Client: My target is a carboxypeptidase regulatory-like domain-containing protein from Planctomycetaceae: MGTVSGVLKIDNKEFSSGEIHLTSVDQGAGASANLTAGGAFQIDGKLPVGDYKVYITKPSLGDVPPSEDGNPELRQPLKDVAKKYQSEATTDKVVTVSEGANTLDVELTP

My starting antibody Fv is: VH: QVQLQQPGAELVQPGTSVRLSCKASGYPFTKYIMHWVKQRPGQGLEWIGEIYVKWDYANYNEKFKTKATLTVDKSSSTAYMQLSSLTSEDSAVYYCTRLDHHTDAFDYWGQGTLVTVSA VL: DIQMTQSPASLSASVGETVTITCRASGNTDDDVAWYQQKQGKSPQLLVYNGIILADGVPSRFSGSESGTQYSLKINSLQPEDFGSYYCQHSGYYPRTFGSGTKLELK

A model of the two together, with the target as the first chain:
Amino acid sequence: MGTVSGVLKIDNKEFSSGEIHLTSVDQGAGASANLTAGGAFQIDGKLPVGDYKVYITKPSLGDVPPSEDGNPELRQPLKDVAKKYQSEATTDKVVTVSEGANTLDVELTP
Amino acid sequence: QVQLQQPGAELVQPGTSVRLSCKASGYPFTKYIMHWVKQRPGQGLEWIGEIYVKWDYANYNEKFKTKATLTVDKSSSTAYMQLSSLTSEDSAVYYCTRLDHHTDAFDYWGQGTLVTVSA
Amino acid sequence: DIQMTQSPASLSASVGETVTITCRASGNTDDDVAWYQQKQGKSPQLLVYNGIILADGVPSRFSGSESGTQYSLKINSLQPEDFGSYYCQHSGYYPRTFGSGTKLELK
Repeated sequence: MGTVSGVLKIDNKEFSSGEIHLTSVDQGAGASANLTAGGAFQIDGKLPVGDYKVYITKPSLGDVPPSEDGNPELRQPLKDVAKKYQSEATTDKVVTVSEGANTLDVELTP
Repeated sequence: QVQLQQPGAELVQPGTSVRLSCKASGYPFTKYIMHWVKQRPGQGLEWIGEIYVKWDYANYNEKFKTKATLTVDKSSSTAYMQLSSLTSEDSAVYYCTRLDHHTDAFDYWGQGTLVTVSA
Repeated sequence: DIQMTQSPASLSASVGETVTITCRASGNTDDDVAWYQQKQGKSPQLLVYNGIILADGVPSRFSGSESGTQYSLKINSLQPEDFGSYYCQHSGYYPRTFGSGTKLELK
């Protein structure tokens, strides 16, 4: 079991919009975290040791108070994230979680 | 396993009201937004509106604002849509469907309720 | 209101062929566009979201593309289970609207 935190960069620039997902390639495990200032993220709890696919999504709409216009600015697709990284099925980014504390430098290409 | 259960059919009289139900199971009901969609034969799909279950707060397509009323019963995990002042134009299949918050798209749909407004 | 003009309205094709269905938005959707498949007598099922991203469990022979306000769904190597109706839908601004649909029939 390992703890996971890190920084997300796209084209060597910190990317702080949305939610980062880690999905195990072979263990049925996964987690996600919101991206924060500086591209930082922290996974709550621990993950089994192994390899994880990385993909990025919009923030959760269900965690936002409702508005009369439906918060259209939060529904926009992530244009600065290459489309392959927006789905578990298409992403080719893999990171490794080791026993203990993991501080991951996650780099995605444009 | 996510399921949205709707009754198969309702036969109703013109000028009356009907309340359609959508019973949700297999997910945390209050954490999602429930939507309703109308489908008439040959007319395609129309978005009626949505209800933020946690806040009991509804937004409507202006076209349906006086026709439809969306409510929820959190204790039974059931969403409702009442259709008022029924006419033959209201004869359609009505779906409840769940918004997936990551994709902003409808990932699970009920089987639909066929409403028939008979003369 | 943003209208989604979908074409063609119907399409006949054989198993193994490749087909493309298009939608044109009357305004800016921020590419928040989805595609749904609806088989006869069934509810719709999500295929594509954000214009180009395949939903979980959808076969890779389906793909979405976007150019300006035009969105396309391509189905490579049609299978028997792919016949039915297809709808595009935008969610960028209220109201959410659907295209008029494309009925894909076996030739």

How does it sit?

Consultant: Mostly against a long target loop. Heavy-chain aromatics meet Val64 through Ser67, while acidic binder residues face Lys58, Arg75 and Lys79. Numbering is sequential along each chain, and residues without a chain label are the target's. Every structure and binding effect here is computed, not measured.

Client: Evaluate heavy-chain Tyr52 to Trp with light-chain Gly92 to Leu. The tyrosine touches Pro66; the glycine's backbone hydrogen-bonds to Arg75.

Consultant: A better predicted binder, and now the template, the design to beat. Tryptophan adds Pro65 and Gly70; leucine keeps the bond and nestles against Pro72, Arg75 and Gln76. Both plausibly bury more surface, though neither is tested alone.

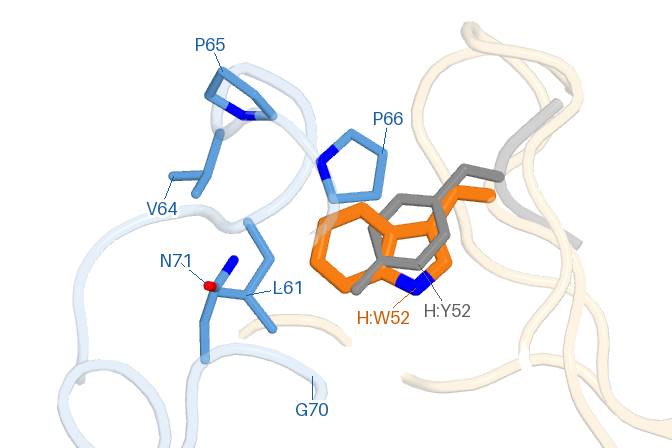
Heavy-chain Tyr52 to Trp near Pro65, Pro66 and Gly70, with the old side chain gray, the new orange and target residues blue. Throughout, dashed lines are the polar contacts of just the one model drawn; only those that persist from model to model count as bonds in the text.

Client: Would light-chain Ile52 to Val, beside Lys83, improve the template?

Consultant: No, the prediction is a lateral change, so isoleucine stays. Valine still reaches Lys83, suggesting the extra carbon matters little.

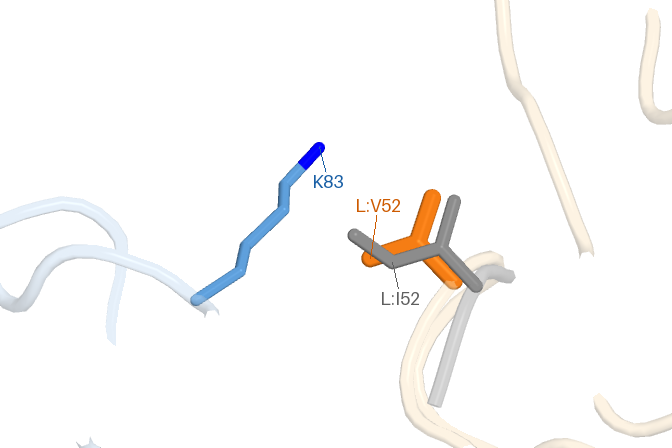
Light-chain Ile52 to Val beside Lys83.

Client: Say whether heavy-chain His101 to Asn, next to Leu61, raises binding.

Consultant: It is predicted to, and joins the template. Asparagine touches Ser60 and Leu61 and forms a backbone-to-backbone hydrogen bond with Leu61. The smaller side chain may let the loops approach more closely.

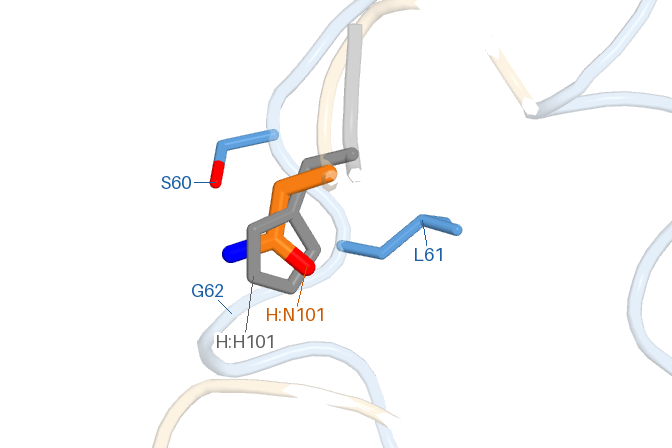
Heavy-chain His101 to Asn beside Ser60 and Leu61.

Client: What do light-chain Asp32 to Met and Asn50 to Thr do? Both original residues touch Pro77.

Consultant: They weaken predicted binding, so the template stands. Both retain Pro77, and methionine adds Arg75. Removing an acid near Lys58 and Arg75 may cost more than that contact repays.

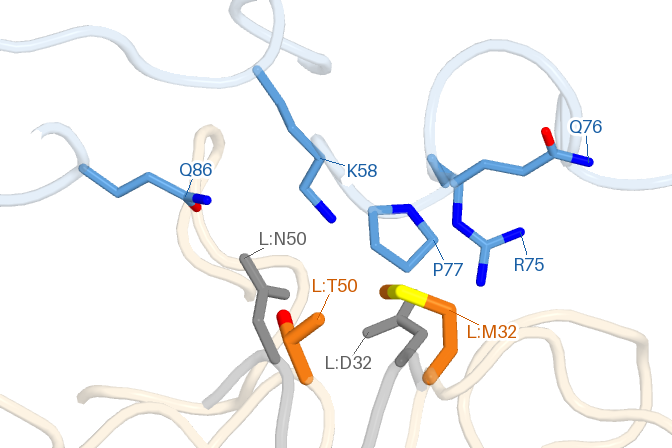
Light-chain Asp32 to Met and Asn50 to Thr near Lys58, Arg75 and Pro77.

Client: Explain light-chain Leu92 to Arg with Arg96 to Pro. The leucine contacts Pro72, Arg75 and Gln76; the arginine sits near like-charged Arg75.

Consultant: Modelled binding is about unchanged, and neither is kept. The new arginine covers the same residues, trading the Arg75 hydrogen bond for one to Pro72's backbone. Proline makes no lasting contact. Any relief from repulsion may be offset by the new positive charge.

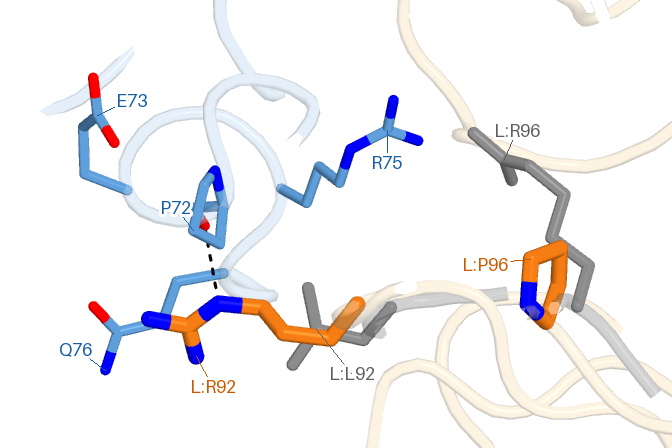
Light-chain Leu92 to Arg and Arg96 to Pro near Pro72, Arg75 and Gln76.

Client: Evaluate light-chain Asp32 to Arg, at the Pro77 contact.

Consultant: A much worse predicted binder. Arginine turns toward Pro72, Arg75 and Gln76, and heavy-chain Asn101 loses its Leu61 bond. Despite a new hydrogen bond to Pro72's backbone, a long cation probably suits this basic patch poorly.

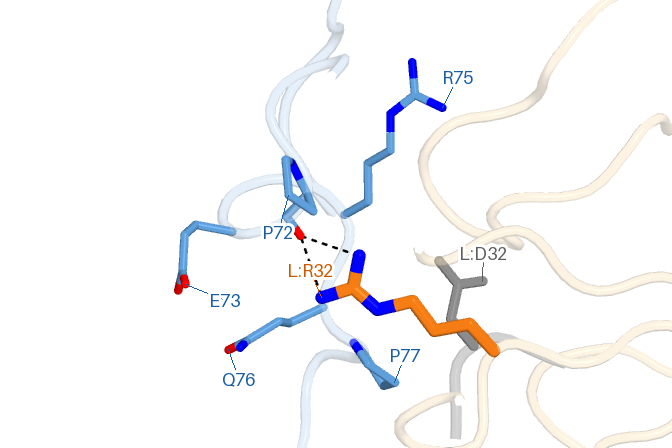
Light-chain Asp32 to Arg near Pro72, Arg75 and Pro77.

Client: Would heavy-chain Asn101 to His with light-chain Asp32 to Ser improve the template? The originals bond to Leu61 and touch Pro77, respectively.

Consultant: No, a large predicted setback. Histidine loses the backbone bond and Ser60, while serine only grazes Arg75 and Pro77. Undoing the earlier gain and removing the acid probably both hurt.

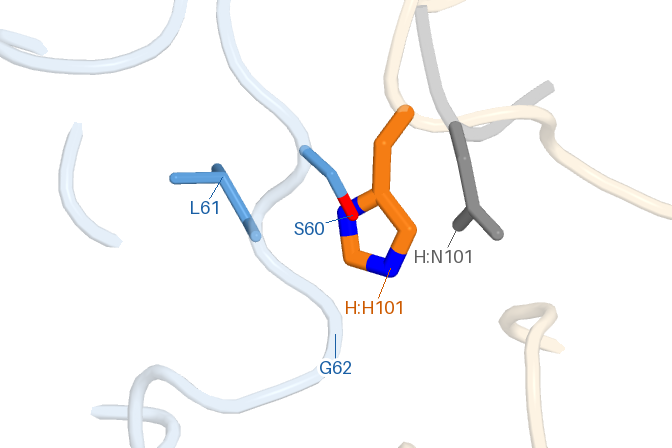
Heavy-chain Asn101 to His beside Ser60 and Leu61.

Client: Say whether heavy-chain Trp55 to Val with light-chain Ser91 to Gln raises binding. The tryptophan spans Asp63 through Pro66; the serine's backbone bonds to Arg75.

Consultant: It doesn't; predicted binding falls sharply. The complex is too uncertain to read contacts from. Losing the broad ring or crowding Arg75 could be responsible.

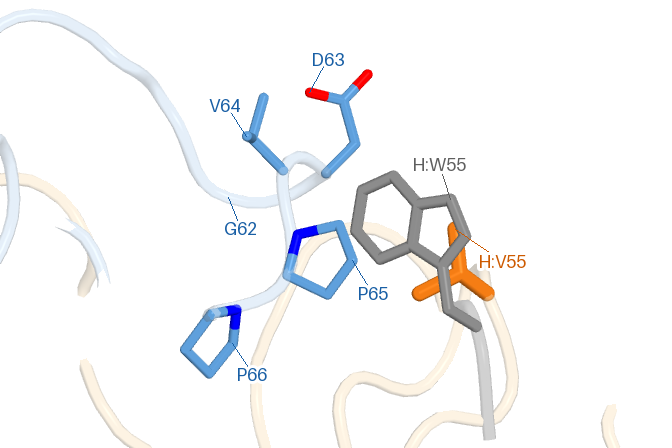
Heavy-chain Trp55 to Val beside Asp63 through Pro66.

Client: What do heavy-chain Trp52 to Ile and light-chain Leu92 to Phe do? The tryptophan covers Val64 through Pro66 and Gly70; the leucine, Pro72, Arg75 and Gln76.

Consultant: They greatly weaken predicted binding. Isoleucine retains only Pro66, and phenylalanine loses Arg75. Being hydrophobic is apparently insufficient without the matching shape.

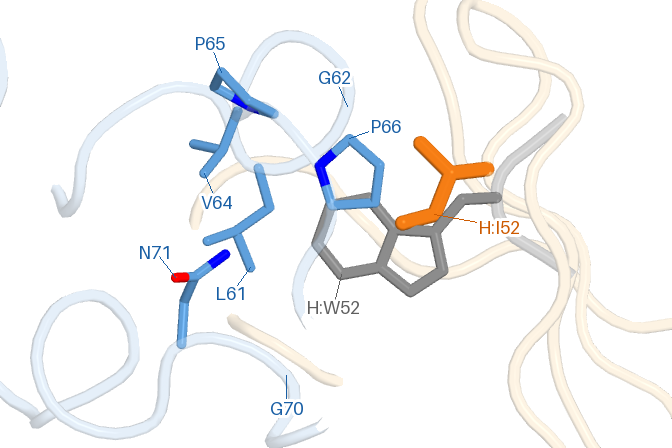
Heavy-chain Trp52 to Ile near Val64, Pro65, Pro66 and Gly70.

Client: Explain heavy-chain Asn101 to Lys with light-chain Asp31 to Ser. The asparagine meets Ser60 and Leu61; the aspartate salt-bridges Lys79.

Consultant: They impair modelled binding. Lysine keeps the backbone bond but no longer nestles against Leu61, and serine merely brushes Pro77. The lost salt bridge may contribute.

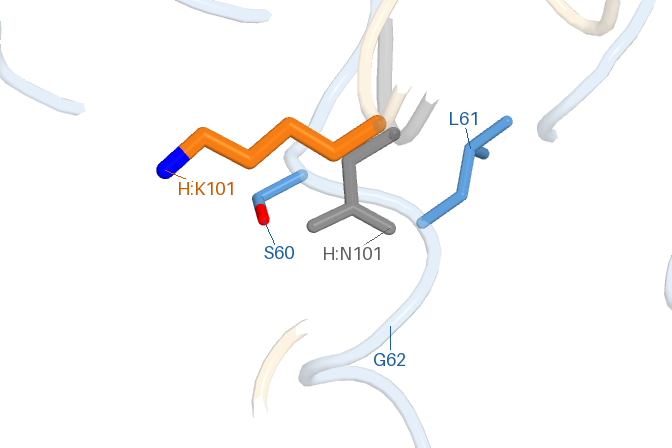
Heavy-chain Asn101 to Lys beside Ser60 and Leu61.

Client: Evaluate heavy-chain Asp104 to Pro with light-chain Tyr94 to Thr. The aspartate salt-bridges Arg75; the tyrosine lies along Glu68 through Gly70.

Consultant: A worse predicted binder. Proline touches Lys58 and Arg75 but cannot pair with their charges. Threonine gains hydrogen bonds to the Glu68 and Asp69 backbones, apparently too little to replace the acid and the ring.

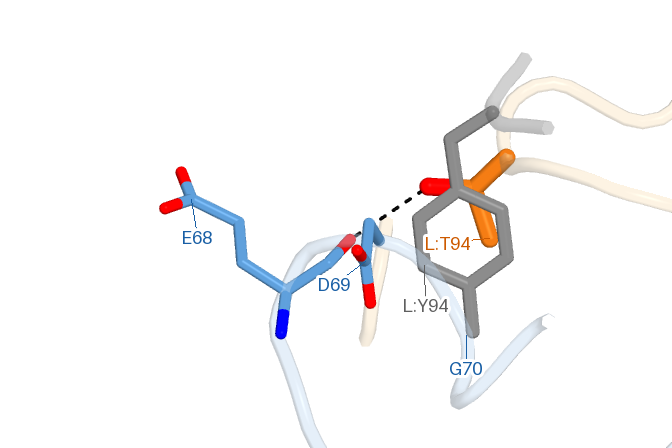
Light-chain Tyr94 to Thr near Glu68 through Gly70, with the old binder overlaid on the new pose.

Client: Would heavy-chain Asn101 to Phe with light-chain Ser91 to Thr improve the template? The originals make backbone bonds to Leu61 and Arg75, respectively.

Consultant: No, a predicted setback. Both bonds disappear: phenylalanine touches only Leu61, and threonine hardly reaches Arg75. Added bulk may hold the backbones away.

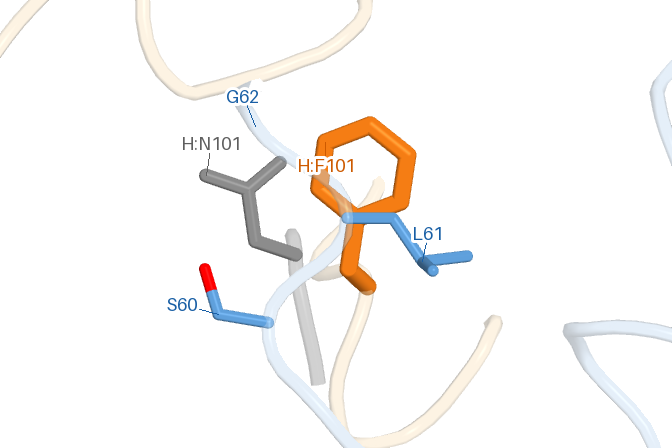
Heavy-chain Asn101 to Phe beside Ser60 and Leu61.

Client: Say whether heavy-chain His102 to Asp raises binding. The histidine contacts Glu19, Thr57 and Ser60.

Consultant: It doesn't; it lowers predicted binding. Aspartate retains only Thr57, and the neighbouring Leu61 bond is lost. Repulsion from Glu19 is a likely cause.

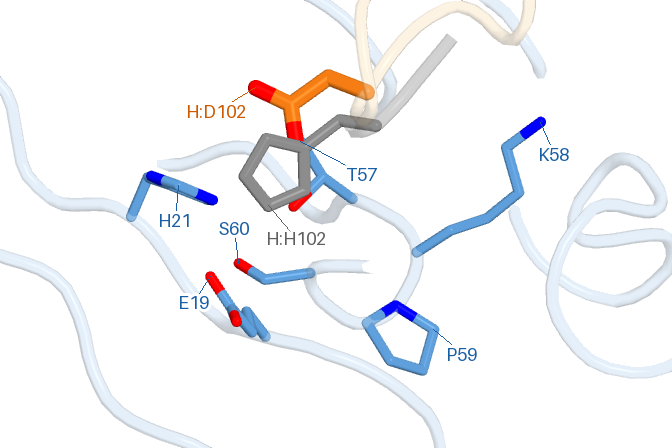
Heavy-chain His102 to Asp near Glu19, Thr57 and Ser60.

Client: What do heavy-chain Tyr57 to Met and light-chain Leu92 to Tyr do? The old tyrosine touches Pro66 and Ser67; the leucine, Pro72, Arg75 and Gln76.

Consultant: They weaken predicted binding substantially. Methionine keeps both partners. The new tyrosine keeps the backbone bond but, like phenylalanine, stops resting against Arg75. Rings may fit poorly there, though neither is tried alone.

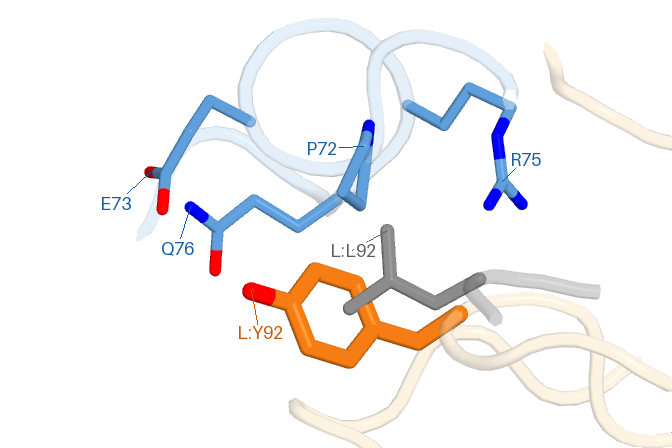
Light-chain Leu92 to Tyr near Pro72, Arg75 and Gln76.

Client: Explain light-chain Asp32 to Glu, again at the Pro77 contact.

Consultant: It impairs predicted binding. Glutamate salt-bridges Lys58 but leaves Pro77, and heavy-chain bridges to Asp63 vanish. The charge is preserved, so length seems to matter too.

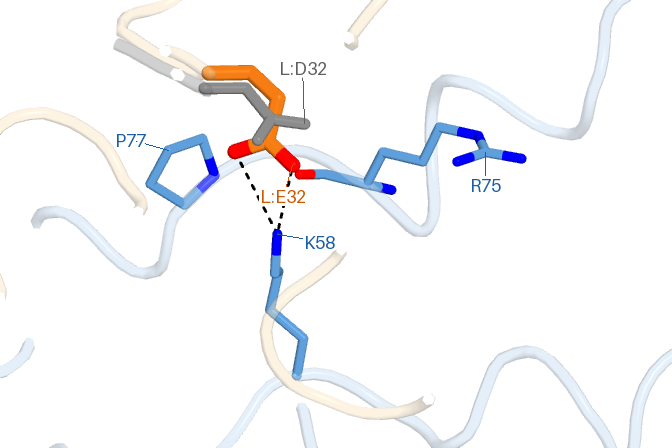
Light-chain Asp32 to Glu near Lys58 and Pro77.

Client: Evaluate heavy-chain Trp52 to Leu with light-chain Tyr94 to Asn. Between them, the rings cover Val64 through Pro66 and Glu68 through Gly70.

Consultant: A worse predicted binder. Leucine holds only Pro66, and asparagine has no stable partner. Smaller side chains probably leave too much loop uncovered.

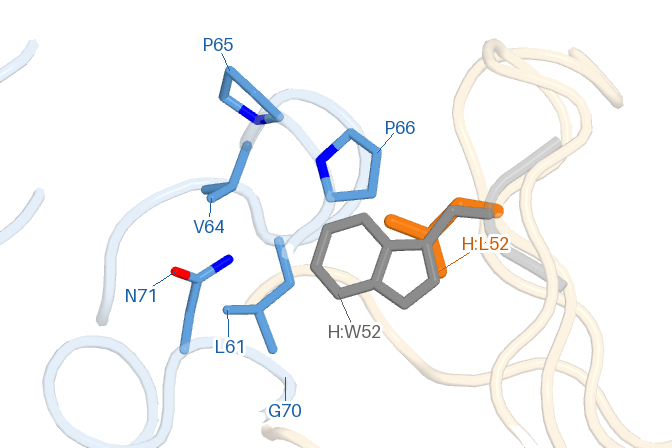
Heavy-chain Trp52 to Leu near Val64, Pro65, Pro66 and Gly70.

Client: Would heavy-chain Asn59 to Asp with light-chain Asp31 to Glu improve the template? The asparagine bonds to Ser67's backbone; the aspartate pairs with Lys79.

Consultant: No, a predicted setback. The new aspartate loses that bond, perhaps because it cannot donate hydrogen and sits near acidic Glu68. Glutamate switches its bridge to Lys83.

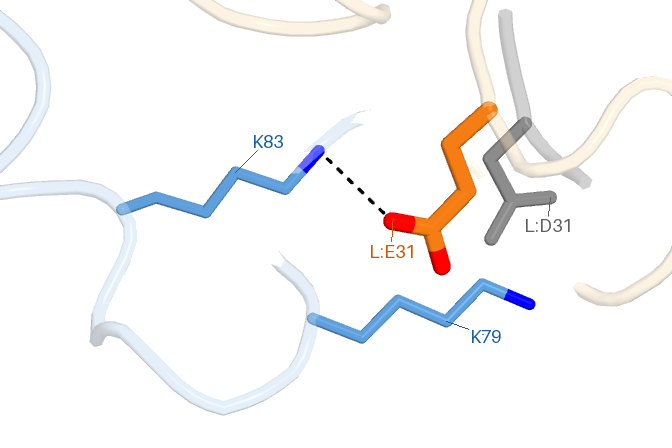
Light-chain Asp31 to Glu near Lys79 and Lys83.

Client: Say whether light-chain Asn50 to Asp with Asp56 to Tyr raises binding. The asparagine touches Pro77; the aspartate has no regular target contact.

Consultant: It does in the prediction, and both enter the template. The new aspartate keeps Pro77 and salt-bridges Lys58, while tyrosine stays out of steady contact. The bridge is the likelier reason, though it isn't isolated.

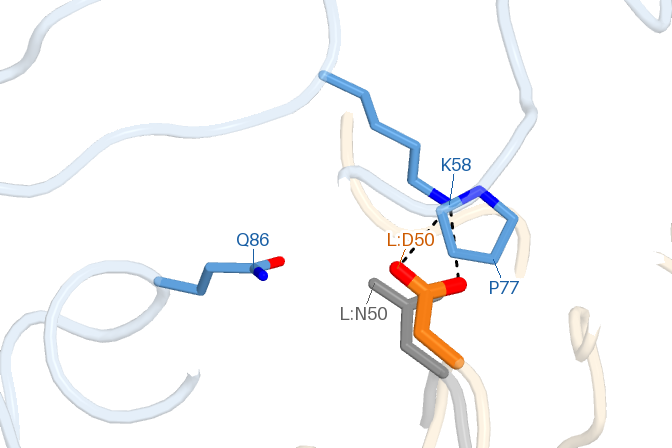
Light-chain Asn50 to Asp near Lys58 and Pro77.

Client: Which design is best overall?

Consultant: That one, predicted to bind far better than the start, with a confidently modelled interface. It carries heavy-chain Trp52 and Asn101, and light-chain Asp50, Tyr56 and Leu92: VH: QVQLQQPGAELVQPGTSVRLSCKASGYPFTKYIMHWVKQRPGQGLEWIGEIWVKWDYANYNEKFKTKATLTVDKSSSTAYMQLSSLTSEDSAVYYCTRLDNHTDAFDYWGQGTLVTVSA VL: DIQMTQSPASLSASVGETVTITCRASGNTDDDVAWYQQKQGKSPQLLVYDGIILAYGVPSRFSGSESGTQYSLKINSLQPEDFGSYYCQHSLYYPRTFGSGTKLELK

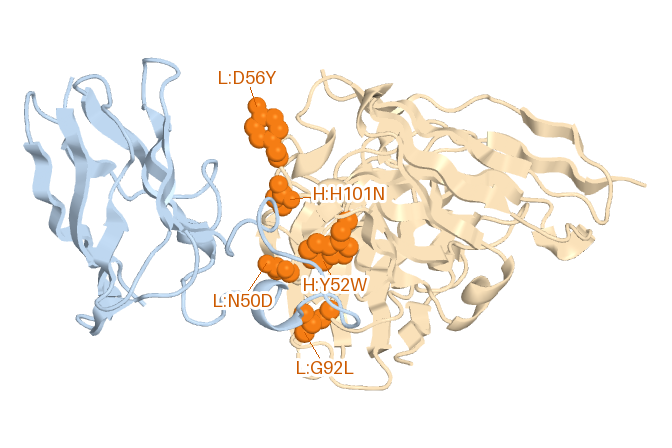
The final complex, target pale blue and binder pale orange, with changed side chains as orange spheres.

Client: What does this target want from a binder?

Consultant: The predictions favor broad aromatics along Asp63 through Gly70: heavy-chain Trp52, Trp55 and Tyr57, and light-chain Tyr94. They favor short acids facing the basic patch: light-chain Asp50 at Lys58, Asp31 at Lys79 and Asp32 by Pro77, plus heavy-chain Asp104 at Arg75. Compact residues accompany the backbone bonds: heavy-chain Asn101 to Leu61 and Asn59 to Ser67, and light-chain Ser91 and Leu92 to Arg75.

The clearest things to avoid are arginine or glutamate at light-chain 32 and aspartate at heavy-chain 102, near Glu19. Paired substitutions also argue, less firmly, against shrinking the tryptophans or placing rings at light-chain 92 or heavy-chain 101.